The target is a DUF3343 domain-containing protein from Candidatus Stercoripulliclostridium, possibly a single domain of it.

Target sequence: MNYLAPFKSRSEAFRLSRALNERHIASAIVNTPRSLGVSCGLTVVFDSSRLELVKELVSQLNLVSSQGIFRK

Starting antibody Fv, with heavy (HC) and light (LC) chains each numbered sequentially: VH: QVQLQQWGAGLLKPSETLSLTCAVYGVSISGYLWYWIRQPPGKGLEWIGEIYHNGITNYNPSLKSRVTISVDTSKNQFSLKLSSVTAADTAVYYCARDLPAVPGIPADAIDIWGQGTMVTVSS VL: DIQMTQSPSSLSASVGDRVTITCRASQSISNFFNWYQQKPGKAPKLLIYAVKYLQSGVPSRFSGSGSGTDFTLTISSLQPEDFATYYCQQSDNYPYTFGQGTKLEIK

This is the structural model for those sequences.
């Protein structure tokens, strides 16, 4: 898993993780890496094959604390 | 609805380890962030730390050398251990849940609290 | 650590009064700021999250405002059941911190 979706709001990171889990899609939550140069918070880690779904979920769930999506 | 019930020994001697358990009812522990918070008698609230179901934790730096928060998803429970206690650790200890995401409103707050456990460390 | 300082530490007011409690952060924070109510012998209860949004079940006489370092909780018409201690809290940066509390007594 090599894509990172950092969120300032921890509850929003967790909401995305729950949405992926409900779809039986693997993901992990980590502390946001300092190397990303964004606010502290939590980051959802997922596979590149899920990039379009994650973008759609961020929009549909209105996760406004999203700090973008990054590739490792 | 969602309820948190907590238990553990309420009276400790100095140098012992505080151990508390919080049982979660009405929702799966997976899918939320969980907290421990304490309040010394007559004083304010102190955030101890947090855990989610995969075991990721964050601790208050003032306590992190002595604190372990753990989760047991099969029992729908999470726990607190605080080692090497002193009289300064005398407090009411609360387990709690992070407010679930509200669409369009990024926030982290504490929406549900356990009943509290008074822990007294003898002097 | 971000220190949260409440004012006043205590106050007395009559039923029907407008009450204002302030909270100042030691540095500028985002809207990750909350208010809690605690009655004696009970766990705290969330009143307001993200500066101004009422938690479900909280009466509309409660309101919050502010930004940066200065935040305010207002009770527009004090009721007898509002006797409690009120805490502000920031959840912007670790460690999350609470104000020292404001004890509200009803005359």
């Amino acid at each position: 898993m090599n894509y990172l979706a950092p969120f300032k709001s921890r509850s929003e990171a967790f909401r995305l993780s729950r949405a992926l889990n409900e779809r039986h899609i693997a993901s992990a939550i980590v502390n946001t890496p300092r190397s990303l140069g964004v606010s502290c918070g939590l980051t959802v880690v997922f596979d590149s094959s899920r990039l379009e779904l994650v973008k759609e979920l961020v929009s549909q769930l209105n996760l406004v604390s999203s700090q973008g999506i990054f590739r490792k | 609805q969602v309820q948190l019930q907590q238990w553990g020994a309420g009276l400790l001697k100095p140098s012992e380890t505080l151990s508390l358990t919080c049982a979660v009812y009405g929702v799966s522990i997976s899918g939320y962030l969980w907290y421990w918070i304490r309040q010394p008698p007559g004083k304010g609230l102190e955030w101890i730390g947090e855990i989610y179901h995969n075991g990721i934790t964050n601790y208050n730096p003032s306590l992190k050398s002595r604190v372990t928060i753990s989760v047991d998803t099969s029992k729908n429970q999470f726990s607190l251990k605080l080692s090497s206690v002193t009289a300064a650790d005398t407090a009411v200890y609360y387990c709690a849940r992070d407010l679930p995401a509200v669409p369009g409103i990024p926030a982290d707050a504490i929406d549900i609290w356990g009943q509290g456990t008074m822990v007294t460390v003898s002097s | 650590d971000i220190q949260m300082t409440q004012s006043p530490s205590s106050l007395s007011a009559s039923v029907g009064d407008r009450v204002t409690i302030t909270c100042r952060a030691s540095q500028s924070i985002s809207n990750f700021f909350n208010w809690y109510q605690q009655k004696p012998g009970k766990a705290p209860k969330l009143l307001i999250y993200a500066v101004k949004y009422l938690q479900s079940g909280v009466p509309s006489r409660f309101s919050g405002s502010g930004s940066g370092t200065d935040f305010t909780l207002t009770i527009s018409s004090l009721q007898p059941e509002d006797f409690a201690t009120y805490y502000c809290q920031q959840s912007d940066n670790y460690p999350y911190t609470f104000g020292q509390g404001t004890k509200l007594e009803i005359k």

Every structure and binding outcome described here comes from computation rather than experiment.

## HC Pro106Ile/LC Ser91Ala

The HC Pro106Ile/LC Ser91Ala form of the binder is predicted to grip the target far less tightly than its parent, the starting design. In the parent, HC Pro106 in CDR-H3 rests against target loop residues Val64 and Ser65, while LC Ser91 in CDR-L3 only grazes target Arg10. The variant has no reliable pose. Losing proline's ring may loosen CDR-H3, but either mutation could be responsible.

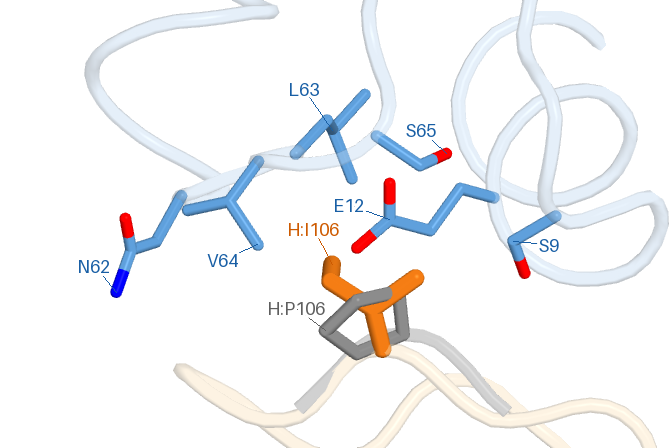
HC Pro106Ile laid onto the parent's pose near target Asn62, Val64 and Ser65, with the old side chain gray, the new one orange and target residues blue. Here and below, any dashes link polar atoms that lie close in one sampled model; a bond that most other predictions lack is treated as absent in the text.

## HC Tyr32Phe

The predicted change in binding for HC Tyr32Phe is a large decrease. Tyr32, in CDR-H1, makes only glancing contact with Phe14 and Arg18 on a target helix, yet removing its hydroxyl leaves no dependable model of the complex. Such light contacts do not explain the loss.

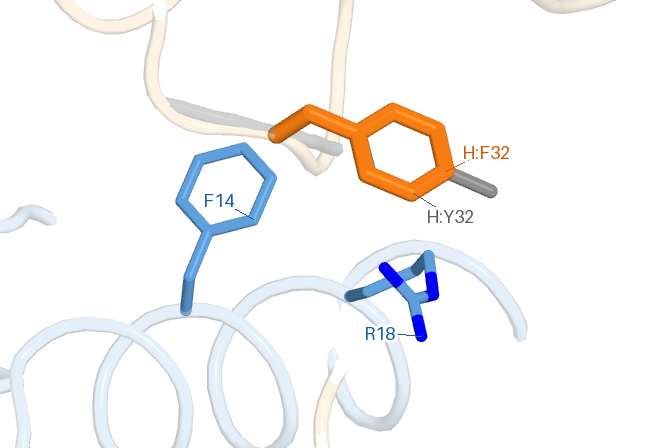
HC Tyr32Phe laid onto the parent's pose beside target Phe14 and Arg18.

## HC Leu33Phe

Under HC Leu33Phe, predicted binding to the target is worse. Leu33, also in CDR-H1, lies against target Arg10, whose long side chain offers a nonpolar surface below its charged tip. A rigid ring may fit there less well than leucine, although the variant's pose is too uncertain to show this.

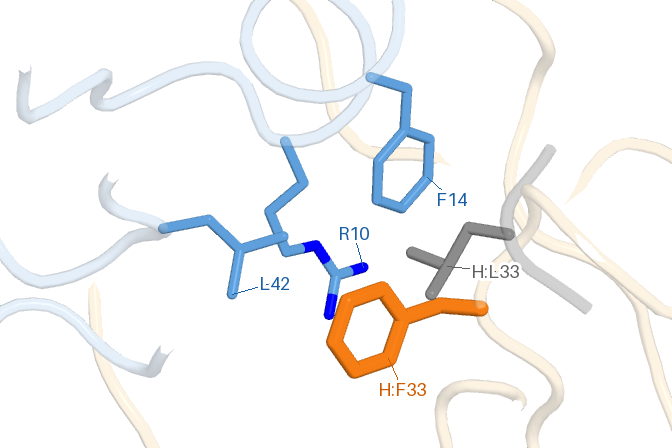
HC Leu33Phe with target Arg10, Phe14 and Leu42.

## HC Glu50Tyr/Tyr52Gln

The HC Glu50Tyr/Tyr52Gln variant is expected to hold the target much less tightly. Both positions belong to CDR-H2, where the parent's Glu50 brushes target Arg10 and its Tyr52 covers target Phe14 and Ile29. No trustworthy pose emerges. Removing an acid near an arginine and taking a ring off a hydrophobic patch are both plausible costs, and this pairing cannot separate them.

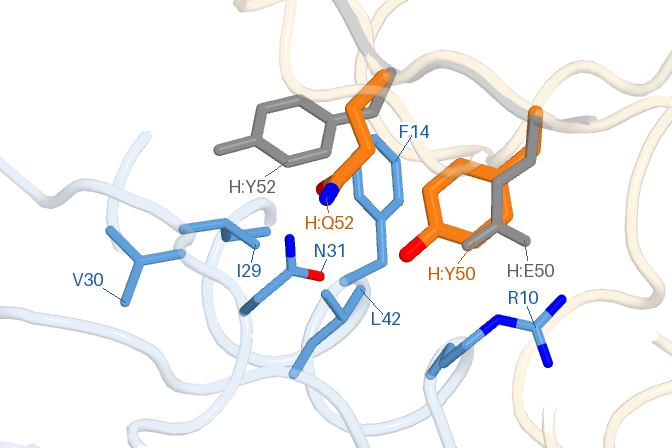
HC Glu50Tyr/Tyr52Gln laid onto the parent's pose near target Arg10, Phe14 and Ile29.

## HC Thr57Arg/LC Asp92Gly

For HC Thr57Arg/LC Asp92Gly, computed binding is essentially unchanged, and the parent is retained. HC position 57 in CDR-H2 hardly reaches target Asn31 with either side chain. In CDR-L3, Gly92 gives up the aspartate's salt bridge to target Lys8 but keeps the backbone hydrogen bond to it. The salt bridge therefore looks dispensable, though new packing of HC Ile56 against target Ile29, Val30 and Leu42 may offset its loss.

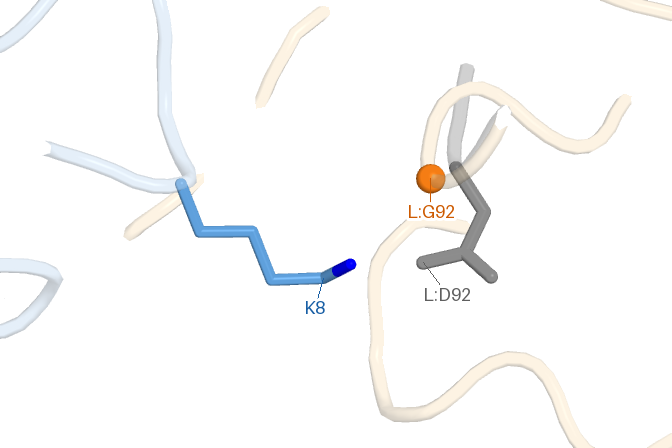
LC Asp92Gly next to target Lys8.

## LC Tyr94Leu

Under LC Tyr94Leu, modelled binding is better, and this variant becomes the parent. Tyr94 in CDR-L3 only skims target Arg10, whereas leucine settles against it. The gain comes even though Arg10 loses its salt bridge with HC Asp108 and its packing with LC Tyr96. A well-fitted aliphatic neighbor appears to matter more to this arginine than that particular charge pair.

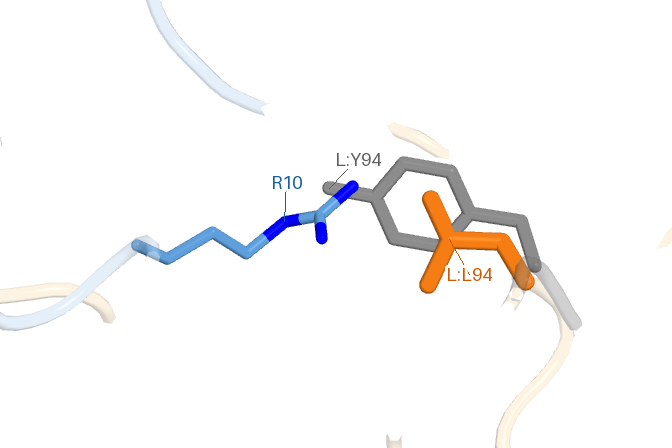
LC Tyr94Leu next to target Arg10.

## HC Gly31Leu/Leu99Ser

The HC Gly31Leu/Leu99Ser form is predicted to grip the target more tightly, and both mutations are carried forward. In CDR-H1, Leu31 preserves glycine's backbone hydrogen bond to target Arg18 and adds packing against Arg18 and Asn21, a helical turn apart. Position 99 in CDR-H3 stays marginal to target Ser11, but the loop's contacts shift: HC Asp98 meets Ser11, and HC Pro106 trades target Ser65 for Ser9 and Glu12. The added helix coverage is an appealing explanation, though Ser99 may share the credit.

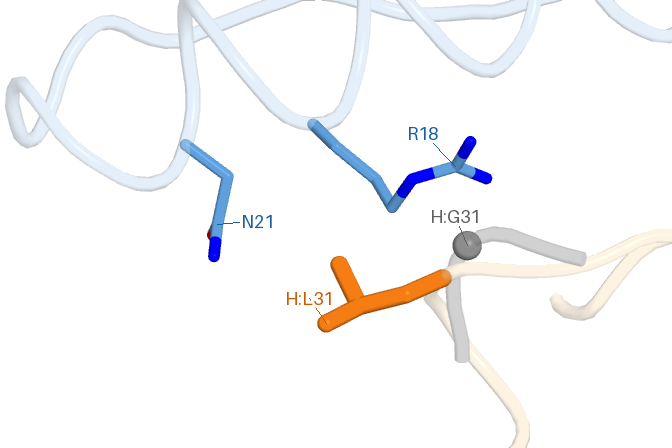
HC Gly31Leu with target Arg18 and Asn21.

## HC Tyr32Met/Leu33Phe

The computed effect of HC Tyr32Met/Leu33Phe is a steep decrease in binding. In the current parent, Tyr32 packs against target Arg18, but methionine merely brushes target Phe14. Phe33 keeps leucine's contacts with target Arg10 and Phe14 and reaches Leu42 as well. Meanwhile, HC Leu31 loses its hold on target Arg18 and Asn21. As with the earlier single mutations, the result suggests that CDR-H1 sits best on the helix with tyrosine and leucine here.

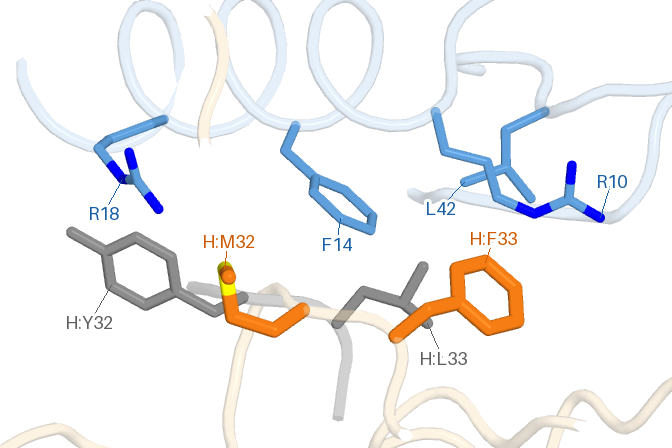
HC Tyr32Met/Leu33Phe among target Arg10, Phe14, Arg18 and Leu42.

## HC Leu31Ser/Gly104Trp

With HC Leu31Ser/Gly104Trp, predicted binding is far worse. Ser31 retains the backbone hydrogen bond to target Arg18 but not the packing on Arg18 and Asn21, and HC Tyr32 also slips off Arg18. In CDR-H3, Gly104 makes a backbone-to-backbone hydrogen bond with target loop residue Asn62, which tryptophan replaces with packing alone. Glycine may permit a close approach that a large side chain prevents, but both sites could contribute to the drop.

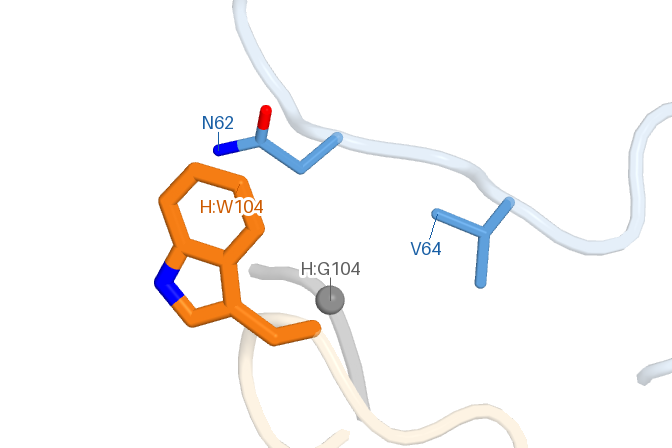
HC Gly104Trp near target Asn62 and Val64.

## HC Ile56Tyr

The HC Ile56Tyr form is modelled as gripping the target less tightly. Ile56 in CDR-H2 contacts Val30 on a target strand. Tyrosine instead packs against target Asn31 and hydrogen-bonds to it, while HC Leu31 loses target Asn21 and HC Pro106 loses target Ser9 and Glu12. The new polar contact apparently does not repay the lost hydrophobic fit and these more distant changes.

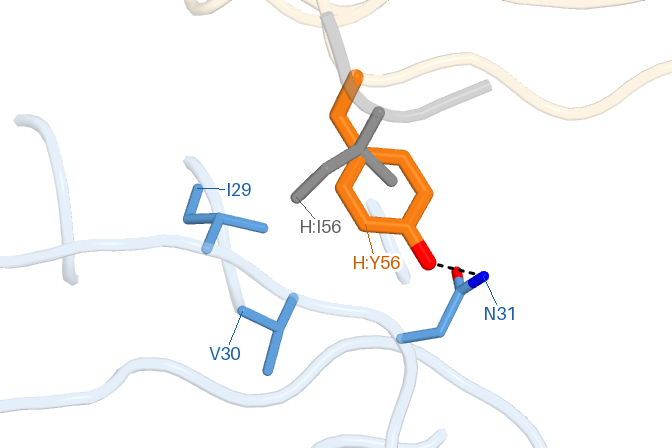
HC Ile56Tyr beside target Ile29, Val30 and Asn31.

## HC Ala101Tyr/Gly104Ser

The expected change in binding for HC Ala101Tyr/Gly104Ser is a decrease. Tyr101 in CDR-H3 keeps alanine's contacts with target Ser11 and Glu12, extends to Arg15 and Leu63, and hydrogen-bonds to the backbone of Leu61. Ser104 still bonds to target Asn62, but no longer backbone to backbone. Across the interface, HC Leu31 lets go of target Arg18 and Asn21. Extra bulk in CDR-H3 may shift the binder, so that local gains cost contacts elsewhere.

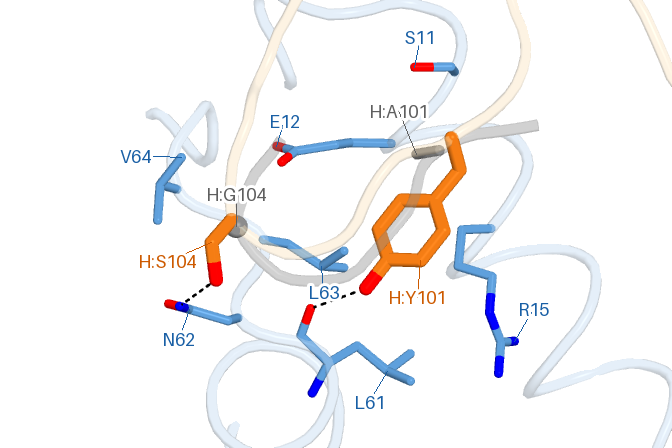
HC Ala101Tyr/Gly104Ser with target Ser11, Glu12, Arg15, Leu61, Asn62 and Leu63.

## HC Leu31Ser/Pro106Val

Under HC Leu31Ser/Pro106Val, computed binding is much worse. This time Ser31 loses even the backbone hydrogen bond to target Arg18 and just grazes Phe14. Val106 contacts target Val64 and Ser65, where proline spanned Ser9, Glu12 and Val64. HC Asp108 also loses a backbone hydrogen bond with target Ser11. Both CDR-H1 and CDR-H3 seem less well seated, and the effect cannot be assigned to one mutation.

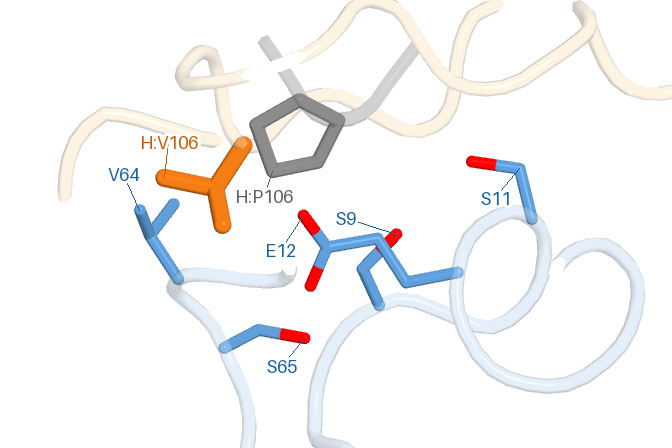
HC Pro106Val near target Ser9, Glu12, Val64 and Ser65.

## HC Leu31Gln/Gly104Val

The HC Leu31Gln/Gly104Val variant is predicted to hold the target far less tightly. Its pose is unreliable, so the fate of the parent's contacts with target Arg18, Asn21 and Asn62 is unknown. Glutamine is more polar than leucine, and β-branched valine restricts a backbone that glycine leaves flexible. Either could be harmful.

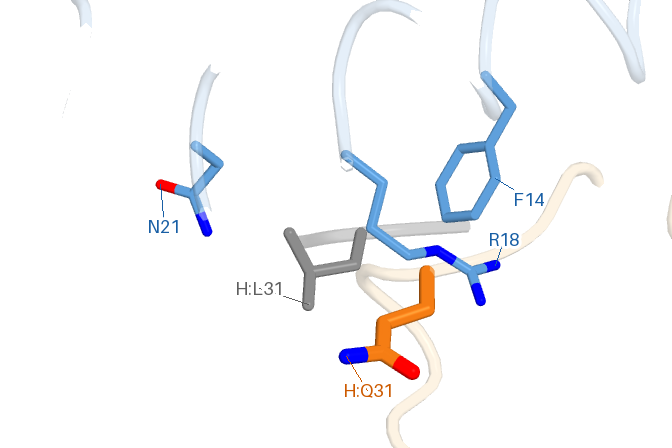
HC Leu31Gln with target Phe14, Arg18 and Asn21.

## HC Asn58Lys

For HC Asn58Lys, the modelled change in binding is a decrease. Lysine maintains this CDR-H2 position's hydrogen bond to target Asn31, but brings a positive charge close to target Arg10, and HC Asp108 no longer packs against that arginine. Repulsion is the likely cause, since neutral asparagine supplies the bond without the charge.

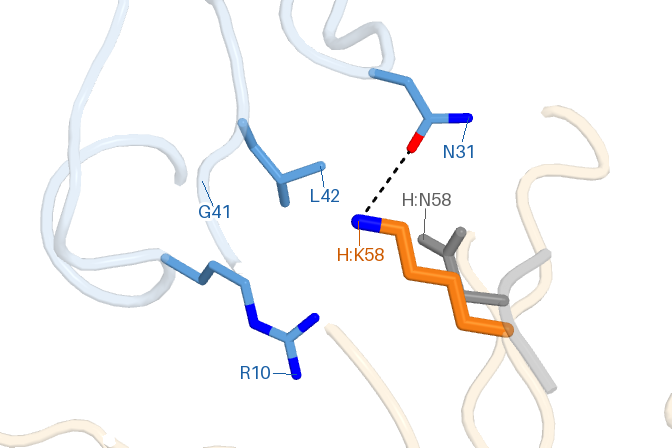
HC Asn58Lys near target Arg10, Asn31 and Leu42.

## HC Leu31Phe/Leu33Ser

Under HC Leu31Phe/Leu33Ser, binding is predicted to be far worse. In the parent, Leu31 covers target Arg18 and Asn21, and Leu33 covers Arg10 and Phe14 along the same helix. The variant cannot be placed with confidence. Serine is probably too small and polar to stand in for Leu33, and the ring at position 31 may fit poorly, but neither mutation is tested alone.

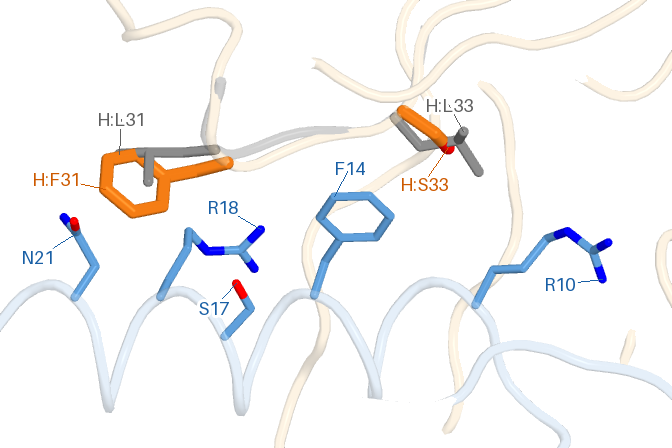
HC Leu31Phe/Leu33Ser laid onto the parent's pose along target Arg10, Phe14, Arg18 and Asn21.

## HC Asp98Leu/LC Asp92Tyr

The HC Asp98Leu/LC Asp92Tyr form is predicted to grip the target more tightly, and both mutations are kept. In CDR-H3, Leu98 packs against target Arg10 as well as Ser11, which the aspartate already touched. LC Tyr92 keeps the backbone hydrogen bond to target Lys8 and exchanges the salt bridge for packing, while LC Asn93 gains a hydrogen bond to that lysine. This agrees with the earlier hint that the salt bridge is expendable. Both basic residues seem to welcome nonpolar cover, though the share of each mutation is unknown.

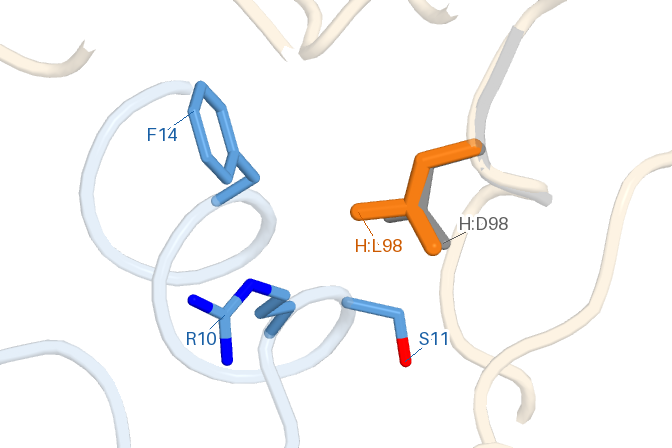
HC Asp98Leu with target Arg10, Ser11 and Phe14.

## What the target wants from a binder

The best design combines HC Gly31Leu/Asp98Leu/Leu99Ser with LC Asp92Tyr/Tyr94Leu. It has a confidently modelled interface and is predicted to bind far better than the starting design.

Final sequence: VH: QVQLQQWGAGLLKPSETLSLTCAVYGVSISLYLWYWIRQPPGKGLEWIGEIYHNGITNYNPSLKSRVTISVDTSKNQFSLKLSSVTAADTAVYYCARLSPAVPGIPADAIDIWGQGTMVTVSS VL: DIQMTQSPSSLSASVGDRVTITCRASQSISNFFNWYQQKPGKAPKLLIYAVKYLQSGVPSRFSGSGSGTDFTLTISSLQPEDFATYYCQQSYNLPYTFGQGTKLEIK

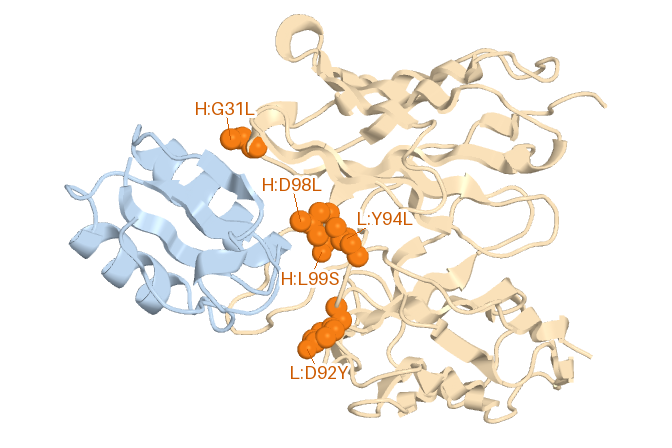
The whole final complex, with the target pale blue, the binder pale orange and side chains that differ from the start as orange spheres.

The predictions favor surrounding target Arg10 with leucines at HC 33, HC 98 and LC 94, while keeping acids nearby. In the final model, HC Glu50 forms a salt bridge with this arginine, and HC Asp108 hydrogen-bonds to target Ser9, Ser11 and the Arg10 backbone. Target Lys8 is similarly served by packing from LC Phe32 and Tyr92, with hydrogen bonds from the Tyr92 backbone and LC Asn93.

Farther along the target helix, the models favor leucine at HC 31 and tyrosine at HC 32 against Arg18. Target Phe14 and the strand residues Ile29, Val30 and Leu42 suit the hydrophobic surfaces of HC Tyr52 and Ile56, while target Asn31 suits a neutral hydrogen-bond partner at HC 58. In CDR-H3, the favored designs keep a small Ala101, Gly104 for the backbone bond to target Asn62, and Pro106 against target Val64 and Ser65, although these positions are only ever changed in combination.

The predictions argue against a positive charge at HC 58, aromatic rings at HC 33 or 56, and replacing HC Tyr32, even with phenylalanine. More tentatively, they disfavor polar residues at HC 31 and added bulk at HC 101 or 104. A new contact appears worthwhile mainly when the rest of the binder stays seated on the helix.